# Designing a nanobody against a STAS/SEC14 domain-containing protein

The target is a STAS/SEC14 domain-containing protein from Bacteroidota.

Target sequence: MEVTIDDQDGVIMRRFSGEVCFEDMIESWNRLLTSYPNLKQYKGILTNFLEADIKHEDNNLNGIVEFLKGYLDQLKDLKIAIVMDTPMVTNTIIVGQRVKSLQIKPFSTVEAALQWIEN

Starting nanobody, numbered sequentially along the chain: QVQLQESGGGLVQAGGSLRLSCAASGRTSGIYVMGWFRQAPGTEREFVAAILWSDDGTYYADSVKGRFTISIDKAKNTVYLQMNSLKPEDTAVYYCAAPGTSSSGRIEAYWGQGTQVTVSS

Modelled complex:
Amino acid sequence: MEVTIDDQDGVIMRRFSGEVCFEDMIESWNRLLTSYPNLKQYKGILTNFLEADIKHEDNNLNGIVEFLKGYLDQLKDLKIAIVMDTPMVTNTIIVGQRVKSLQIKPFSTVEAALQWIEN
Amino acid sequence: QVQLQESGGGLVQAGGSLRLSCAASGRTSGIYVMGWFRQAPGTEREFVAAILWSDDGTYYADSVKGRFTISIDKAKNTVYLQMNSLKPEDTAVYYCAAPGTSSSGRIEAYWGQGTQVTVSS
């Protein structure tokens, strides 16, 4: 598993490749929050799962929700785009509905996600 | 191994109704959410609705809220999408989807083959 985190034009980019588990997702969020202590300077966060093979465990949904609830004040003004083109996008929709104060939206292409964040 | 089979599509006039079904068979114990997506030619596949297995929580795209209702019959492992007040823009192939767990423990996407819904004006 590899994850890259960088930023361009006010958008923080997280890109995953290879086999990805729940712990990998949480660690990458911790890396992002450590590397970008002033999230207010950014328009949004784009997480790219197009090259990822996501490993699912029955409680991953609840774990992601509880993690995000711990950072609502830091994240609530950002557009958070999730790019994937598999039925795993259903988890993204449910997370967004359970953490309604955040703007989390799935997309099938990076281009569509960037358009949403920029506008 | 999970197989998803959609049914209930067809041709309907605007303002009409259709009920889609998605039956899951095989190793269904790993299913925790089921959803409906749709895709019109030349567009991205878009989320329509989802239902959680554990608490029957329902989720809808803004474009279908108030018109579509997702429900589940857990005894039959079947999810339904009741589509009312259909509009021509609802025309698409509708796919049932379940992000389940494979026998190897990795998440694999399960899709049905799709069912065509055509709404004429």

Every structure and binding outcome here comes from prediction, and none has been measured.

## The CDR1 and CDR2 loops

Round 1 puts histidine in place of Tyr32 in the nanobody's CDR1. The starting design is the incumbent, and because it has no reliable pose on the target, Tyr32 has no known partners. The variant's predicted binding underperforms the incumbent's. Its pose is also uncertain, so contacts cannot explain the decline.

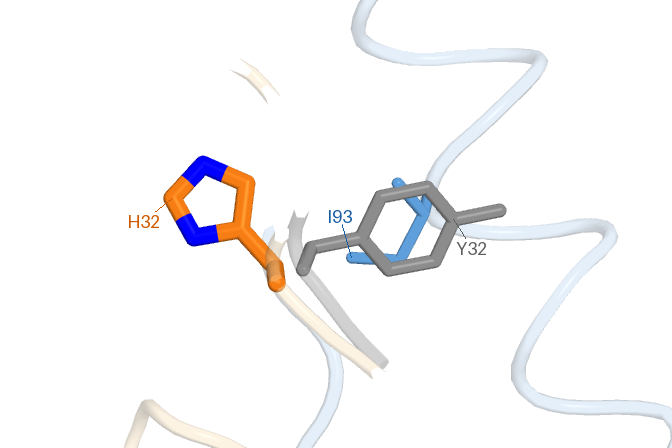
Histidine in place of Tyr32 near target Ile93, with the old binder laid onto the new pose, the old side chain gray, the new one orange and target residues blue. Dashes in these pictures mark polar contacts in a single prediction; the text goes by what most predictions agree on, which may be fewer bonds.

Round 2 tries glutamine in place of Val33, the next CDR1 residue, whose contacts are likewise unknown. With this change, the binder is predicted to hold the target about as firmly. The longer, polar side chain brings no dependable pose, and valine stays.

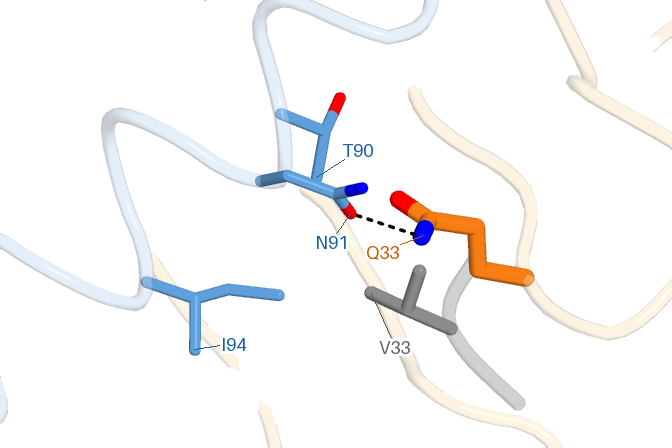
Glutamine in place of Val33, with target Thr90, Asn91 and Ile94.

Round 3 combines leucine in place of Tyr32 with methionine in place of Tyr59 in CDR2. Neither tyrosine has assignable contacts. The computed effect on binding is unfavorable. The pose remains unresolved, and the cost cannot be divided between the two lost aromatic rings.

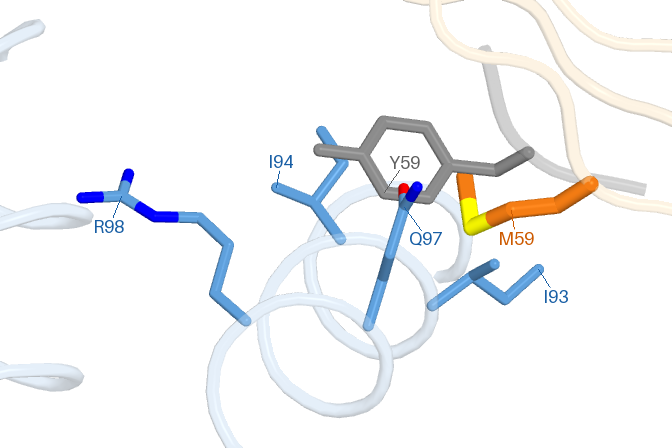
Methionine in place of Tyr59, with target Ile93, Ile94, Gln97 and Arg98.

Round 4 places arginine where Tyr32 stands, again with no known contacts to give up. In the model, the variant behaves as an improved binder, and it becomes the incumbent. A credible pose emerges, in which Arg32 lies against target His56 and Asp58 and forms a salt bridge with the latter. A long, positively charged side chain probably suits this acidic spot in a way that tyrosine, histidine and leucine do not.

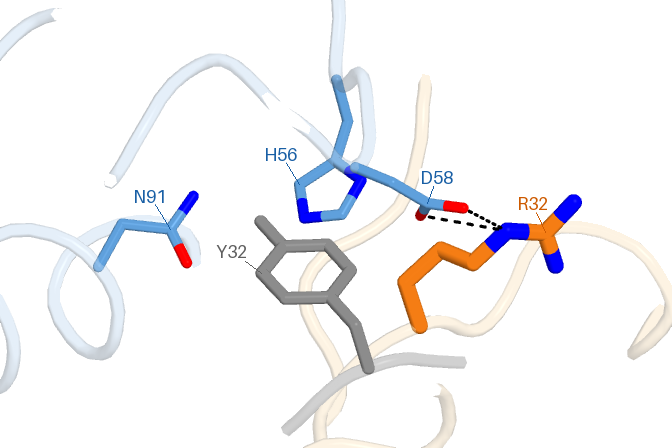
Arginine in place of Tyr32, with target His56, Asp58 and Asn91.

## Where CDR1 meets CDR3

Round 5 puts aspartate in place of Val33, which now grazes target His56, Thr90, Asn91 and Ile94. Against the target, this makes for a much worse predicted binder. The pose becomes unreliable. A carboxylate is costly to shield from water unless it finds polar partners, and these particular surroundings may not supply them.

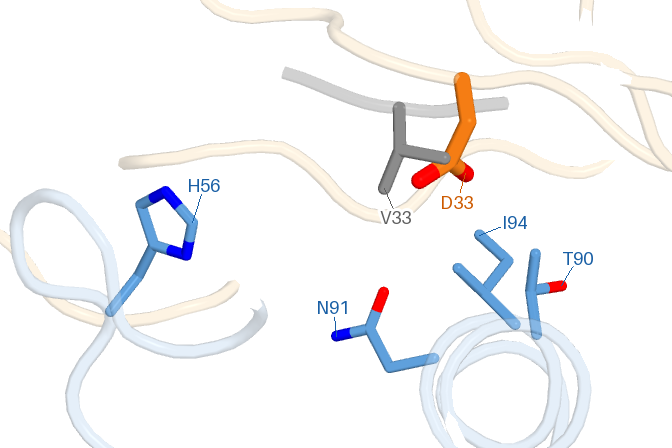
Aspartate in place of Val33, with target His56, Thr90, Asn91 and Ile94.

Round 6 moves to CDR3, with arginine in place of Gly100, a residue that only brushes target Met88. The variant's modelled binding falls far short of the incumbent's. Again no trustworthy pose remains. Added bulk or positive charge could be responsible, but there are no contacts from which to judge.

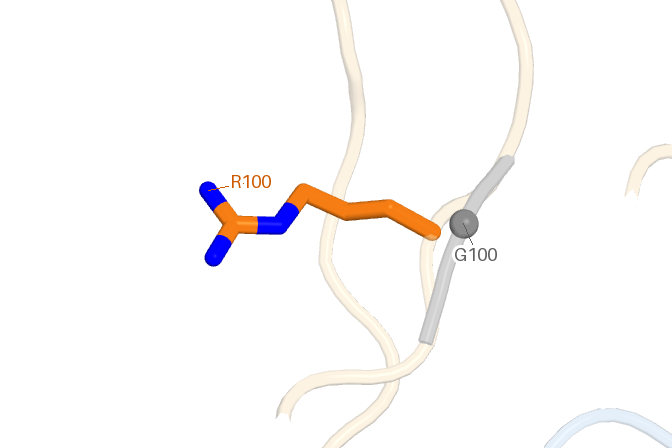
Arginine in place of Gly100, with the variant laid onto the earlier design's pose and no target residue close enough to draw.

Round 7 pairs aspartate in place of Val33 with glutamine in place of Pro99 in CDR3. The valine lightly touches the same target residues as before, while the proline rests on target Pro87, Met88 and Thr90. With both changes, the binder is predicted to hold the target more firmly, and both are carried forward.

Gln99 keeps the packing on Pro87 and Met88 and adds a hydrogen bond to target Asn91, which proline cannot donate. Asp33 just grazes Thr90. Elsewhere, binder Arg32 also bonds to Asn91, framework Phe37 shifts from target Thr90 to Pro87, and framework Glu44 bonds to target Thr109. Since aspartate alone does badly on the same incumbent, glutamine appears to make the difference, although it is not tested by itself.

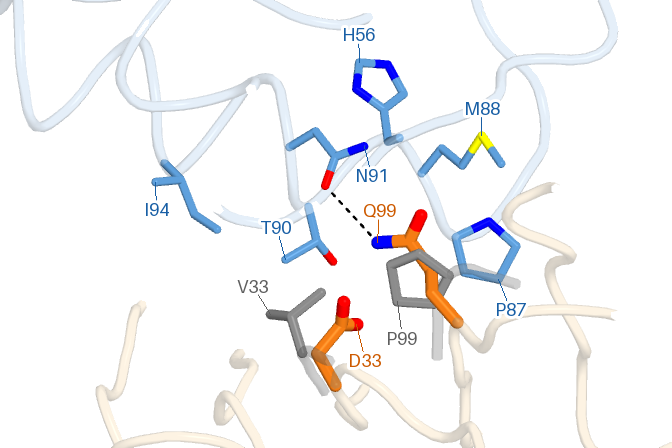
Glutamine in place of Pro99 and aspartate in place of Val33, with target His56, Pro87, Met88, Thr90, Asn91 and Ile94.

Round 8 tries lysine in place of Arg32, which packs and forms a salt bridge with target Asp58 and hydrogen-bonds to target Asn91. The computed effect on binding is neutral, and arginine stays. Lys32 makes no lasting contact, and binder Tyr59 loses a hydrogen bond to target Arg98, so the contacts do not explain the tie. Positive charge near Asp58 may matter more here than any exact bonding geometry.

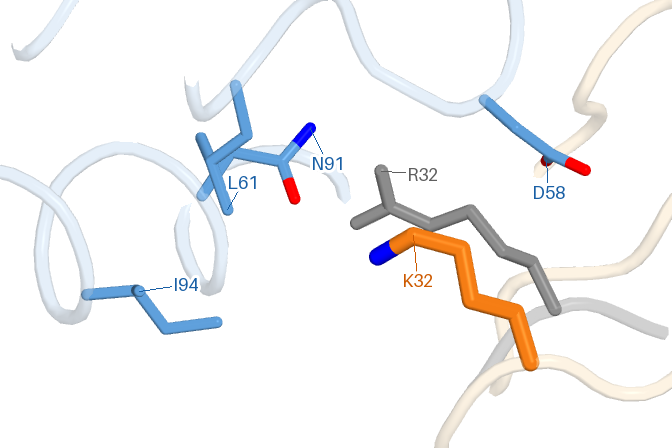
Lysine in place of Arg32, with target Asp58, Leu61, Asn91 and Ile94.

## CDR3 and its neighbors

Round 9 introduces arginine in place of Thr101 and leucine in place of Ile107, both in CDR3. The threonine has no steady partner, and the isoleucine packs against target His56 and Met88. The variant behaves as an improved binder in the prediction and takes over as incumbent.

Arg101 forms a further salt bridge with target Asp58. Leu107 lies along target His56, Glu57 and Asp58, and its backbone hydrogen-bonds to that of His56. Framework Arg45 gains a salt bridge with target Asp85, while framework Glu44 lets go of target Ser108 and Thr109. Either the charge pairing or the new backbone contact could account for the gain, and this round cannot separate them.

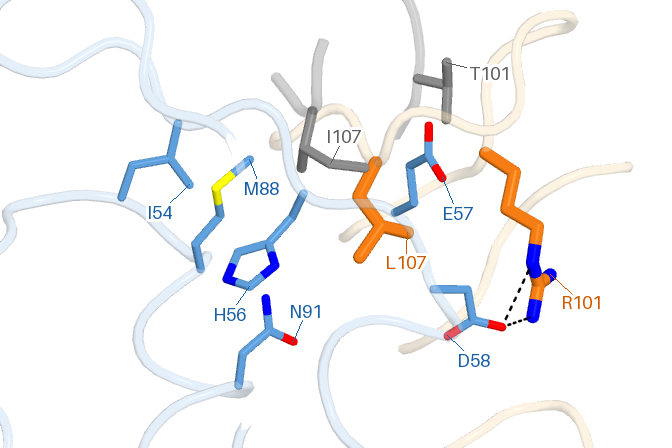
Leucine in place of Ile107 and arginine in place of Thr101, with target His56, Glu57, Asp58 and Met88 among the residues drawn.

Round 10 puts glycine in place of Ser102, a CDR3 residue with no steady target contact. This makes for a worse predicted binder. Glycine finds no partner either, and although binder Tyr59 regains its bond to target Arg98, the salt bridges from binder Arg32 to target Asp58 and from binder Arg45 to target Asp85 disappear. Glycine's flexibility may loosen the loop and unsettle contacts some distance away.

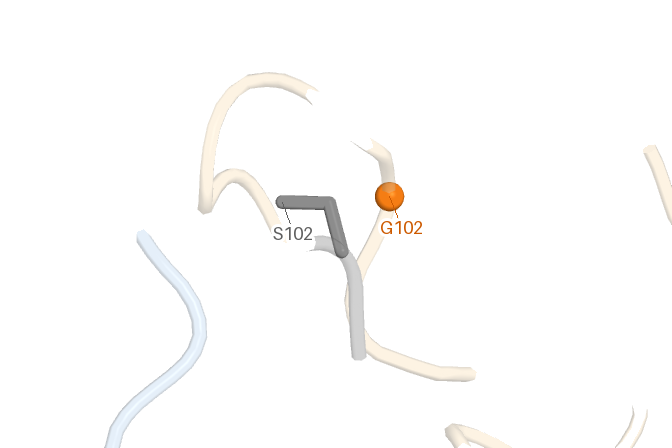
Glycine in place of Ser102, with the old binder laid onto the new pose and no target residue close enough to draw.

Round 11 combines leucine in place of Gln99 with isoleucine in place of Leu107. Gln99 packs on target Pro87 and Met88 and bonds to Asn91, while Leu107 runs from target His56 to Asp58 and makes the backbone bond. The variant's predicted binding underperforms the incumbent's by a wide margin.

Leu99 preserves the packing, but its hydrocarbon side chain cannot bond to Asn91. Ile107 keeps the backbone bond and trades Asp58 for Met88. Binder Arg32 loses its salt bridge, and framework Glu44 loses contacts with target Phe107 and Ser108. The missing Asn91 bond is a plausible cause, but either change could contribute.

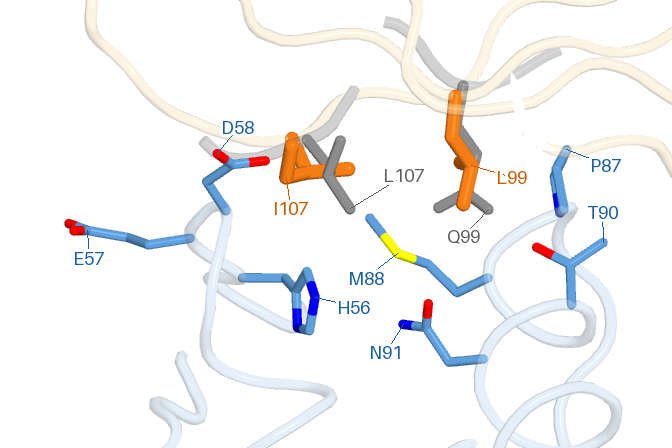
Isoleucine in place of Leu107 and leucine in place of Gln99, with target His56, Glu57, Asp58, Pro87, Met88, Thr90 and Asn91.

Round 12 puts tyrosine in place of Arg32 and methionine in place of Gln99. Both old residues hydrogen-bond to target Asn91, with the arginine also engaging Asp58 and the glutamine resting on Pro87 and Met88. The binder is now expected to hold the target far less firmly, and it has no convincing pose. Removing a positive charge and both Asn91 partners together probably costs too much, though the share of each change is unknown.

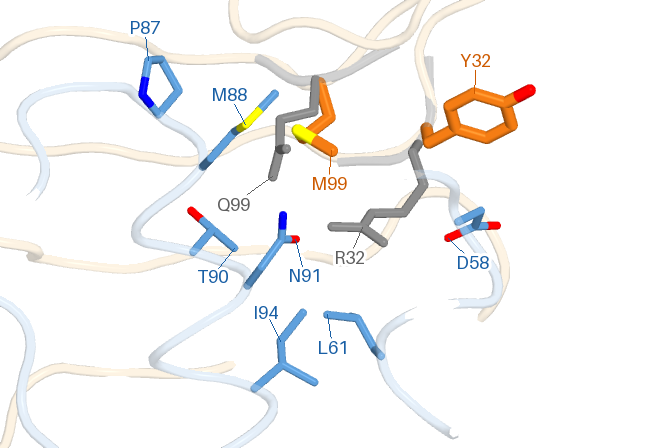
Tyrosine in place of Arg32 and methionine in place of Gln99, with the variant laid onto the earlier design's pose near target Asp58, Pro87, Met88 and Asn91.

Round 13 tries asparagine in place of Arg101, which forms a salt bridge with target Asp58. The modelled effect on binding is unfavorable. Short, neutral Asn101 merely skims target His56. Binder Leu52 gains packing on target Ile94, but framework Glu44 and Arg45 lose contacts with target Phe107 and Asp85, respectively. This single change suggests that arginine's reach and charge contribute in their own right.

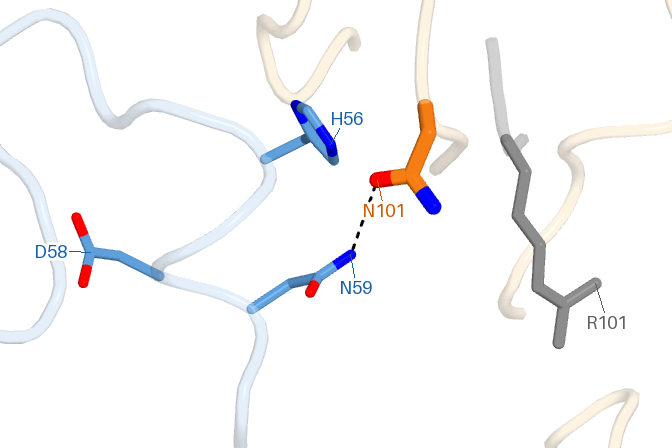
Asparagine in place of Arg101, with target His56, Asp58 and Asn59.

Round 14 pairs serine in place of Asp33, which grazes target Thr90, with proline in place of Leu107, which follows target His56 through Asp58. In the model, the variant behaves as a severely compromised binder.

Ser33 grazes Thr90 as aspartate does. Pro107 shifts to target Ile54, Lys55 and Met88, and the backbone bond to His56 is gone. Binder Arg32 also loses its bond to target Asn91, and some framework packing gives way. Proline has no backbone NH to donate and constrains the loop, so it is the likelier cause, though the changes are not tested separately.

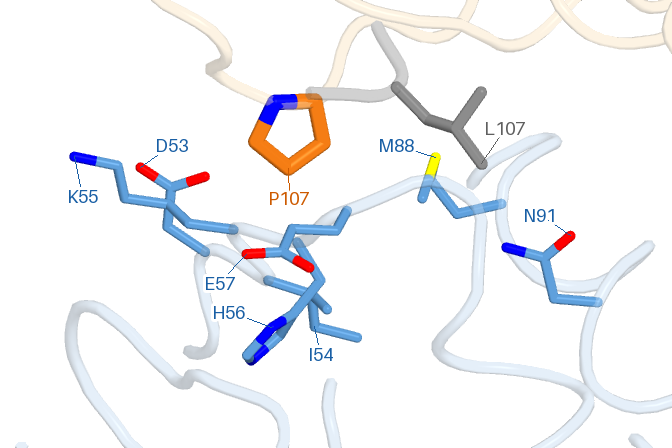
Proline in place of Leu107, with target Ile54, Lys55, His56 and Met88 among the residues drawn.

Round 15 puts tyrosine in place of Leu107, with its packing from target His56 to Asp58 and its backbone bond. This makes for a worse binder in the prediction. Tyr107 packs only on His56, the backbone bond is lost, and so are the salt bridges of binder Arg32 and Arg45. The ring may be too bulky to let the two backbones meet.

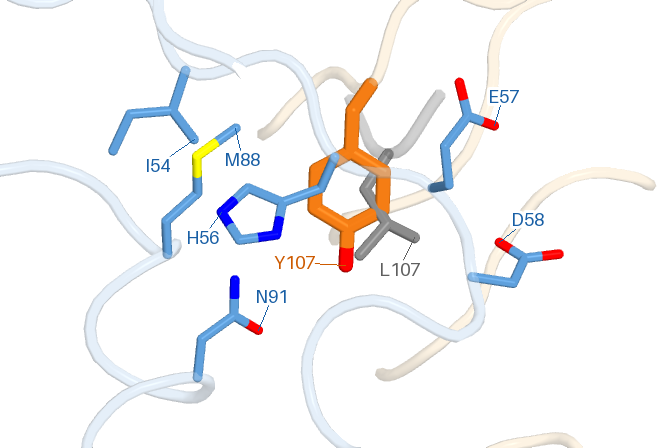
Tyrosine in place of Leu107, with target His56, Glu57, Asp58 and Met88 among the residues drawn.

Round 16 places glutamate where Gly100 stands, a position that by now has no steady target contact. The variant's predicted binding outperforms the incumbent's, and the change is kept. Glu100 has no stable partner on the target either. Framework Glu44 regains packing on target Ser108, while binder Arg45 loses its salt bridge and binder Leu107 its packing on target His56. These contacts do not explain the gain. Glutamate may steady the loop or offset the nearby arginines, which would fit the poor showing of arginine here in an earlier design.

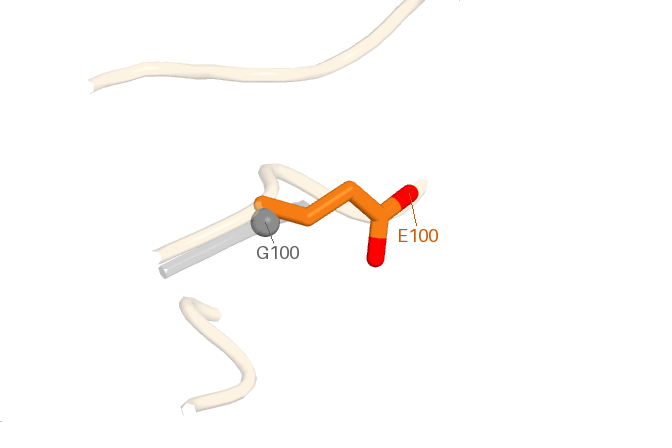
Glutamate in place of Gly100, with no target residue close enough to draw.

## The whole interface

The round 16 design is the best overall. It carries Arg32, Asp33, Gln99, Glu100, Arg101 and Leu107, has a confidently modelled interface, and is predicted to bind far better than the starting nanobody.

Final sequence: QVQLQESGGGLVQAGGSLRLSCAASGRTSGIRDMGWFRQAPGTEREFVAAILWSDDGTYYADSVKGRFTISIDKAKNTVYLQMNSLKPEDTAVYYCAAQERSSSGRLEAYWGQGTQVTVSS

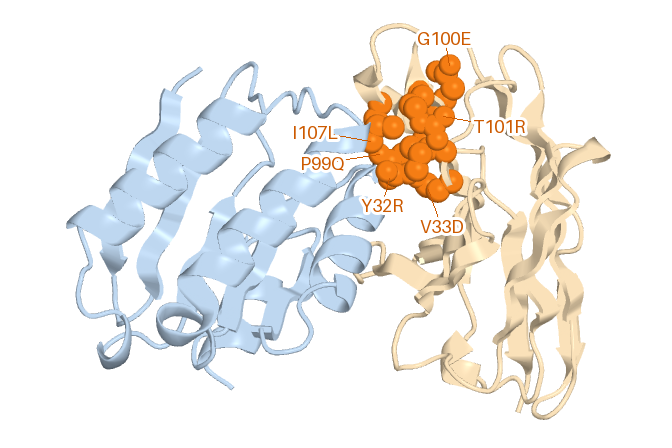
The final complex, with the target pale blue, the binder pale orange and side chains that differ from the start shown as orange spheres.

The predictions favor positive charge beside target Asp58, supplied by arginines at binder positions 32 and 101, although lysine at 32 does about as well in the one design tested. They also favor hydrogen-bonding partners for target Asn91, here binder Arg32 and Gln99. Leucine at binder position 107 suits the approach to target His56, where the two backbones bond. Glutamate at 100 and serine at 102 are preferred, apparently for indirect reasons.

Around these positions, the model covers the target's helical stretch from Pro87 to Gln97 with mostly nonpolar side chains. Binder Phe37, Ala97, Ala109 and Trp111 surround target Pro87, while binder Phe47 and Tyr59 meet target Ile93. Framework Glu44 hydrogen-bonds to target Ser108 and Thr109. None of these binder residues is varied alone, so their importance is inferred from the structure.

The predictions disfavor uncharged residues at binder position 32, asparagine at 101, arginine at 100, glycine at 102 and tyrosine at 107. Proline at 107 and nonpolar replacements for Gln99 also look unfavorable, though they appear only in paired changes. Aspartate at 33 is best avoided unless glutamine at 99 accompanies it.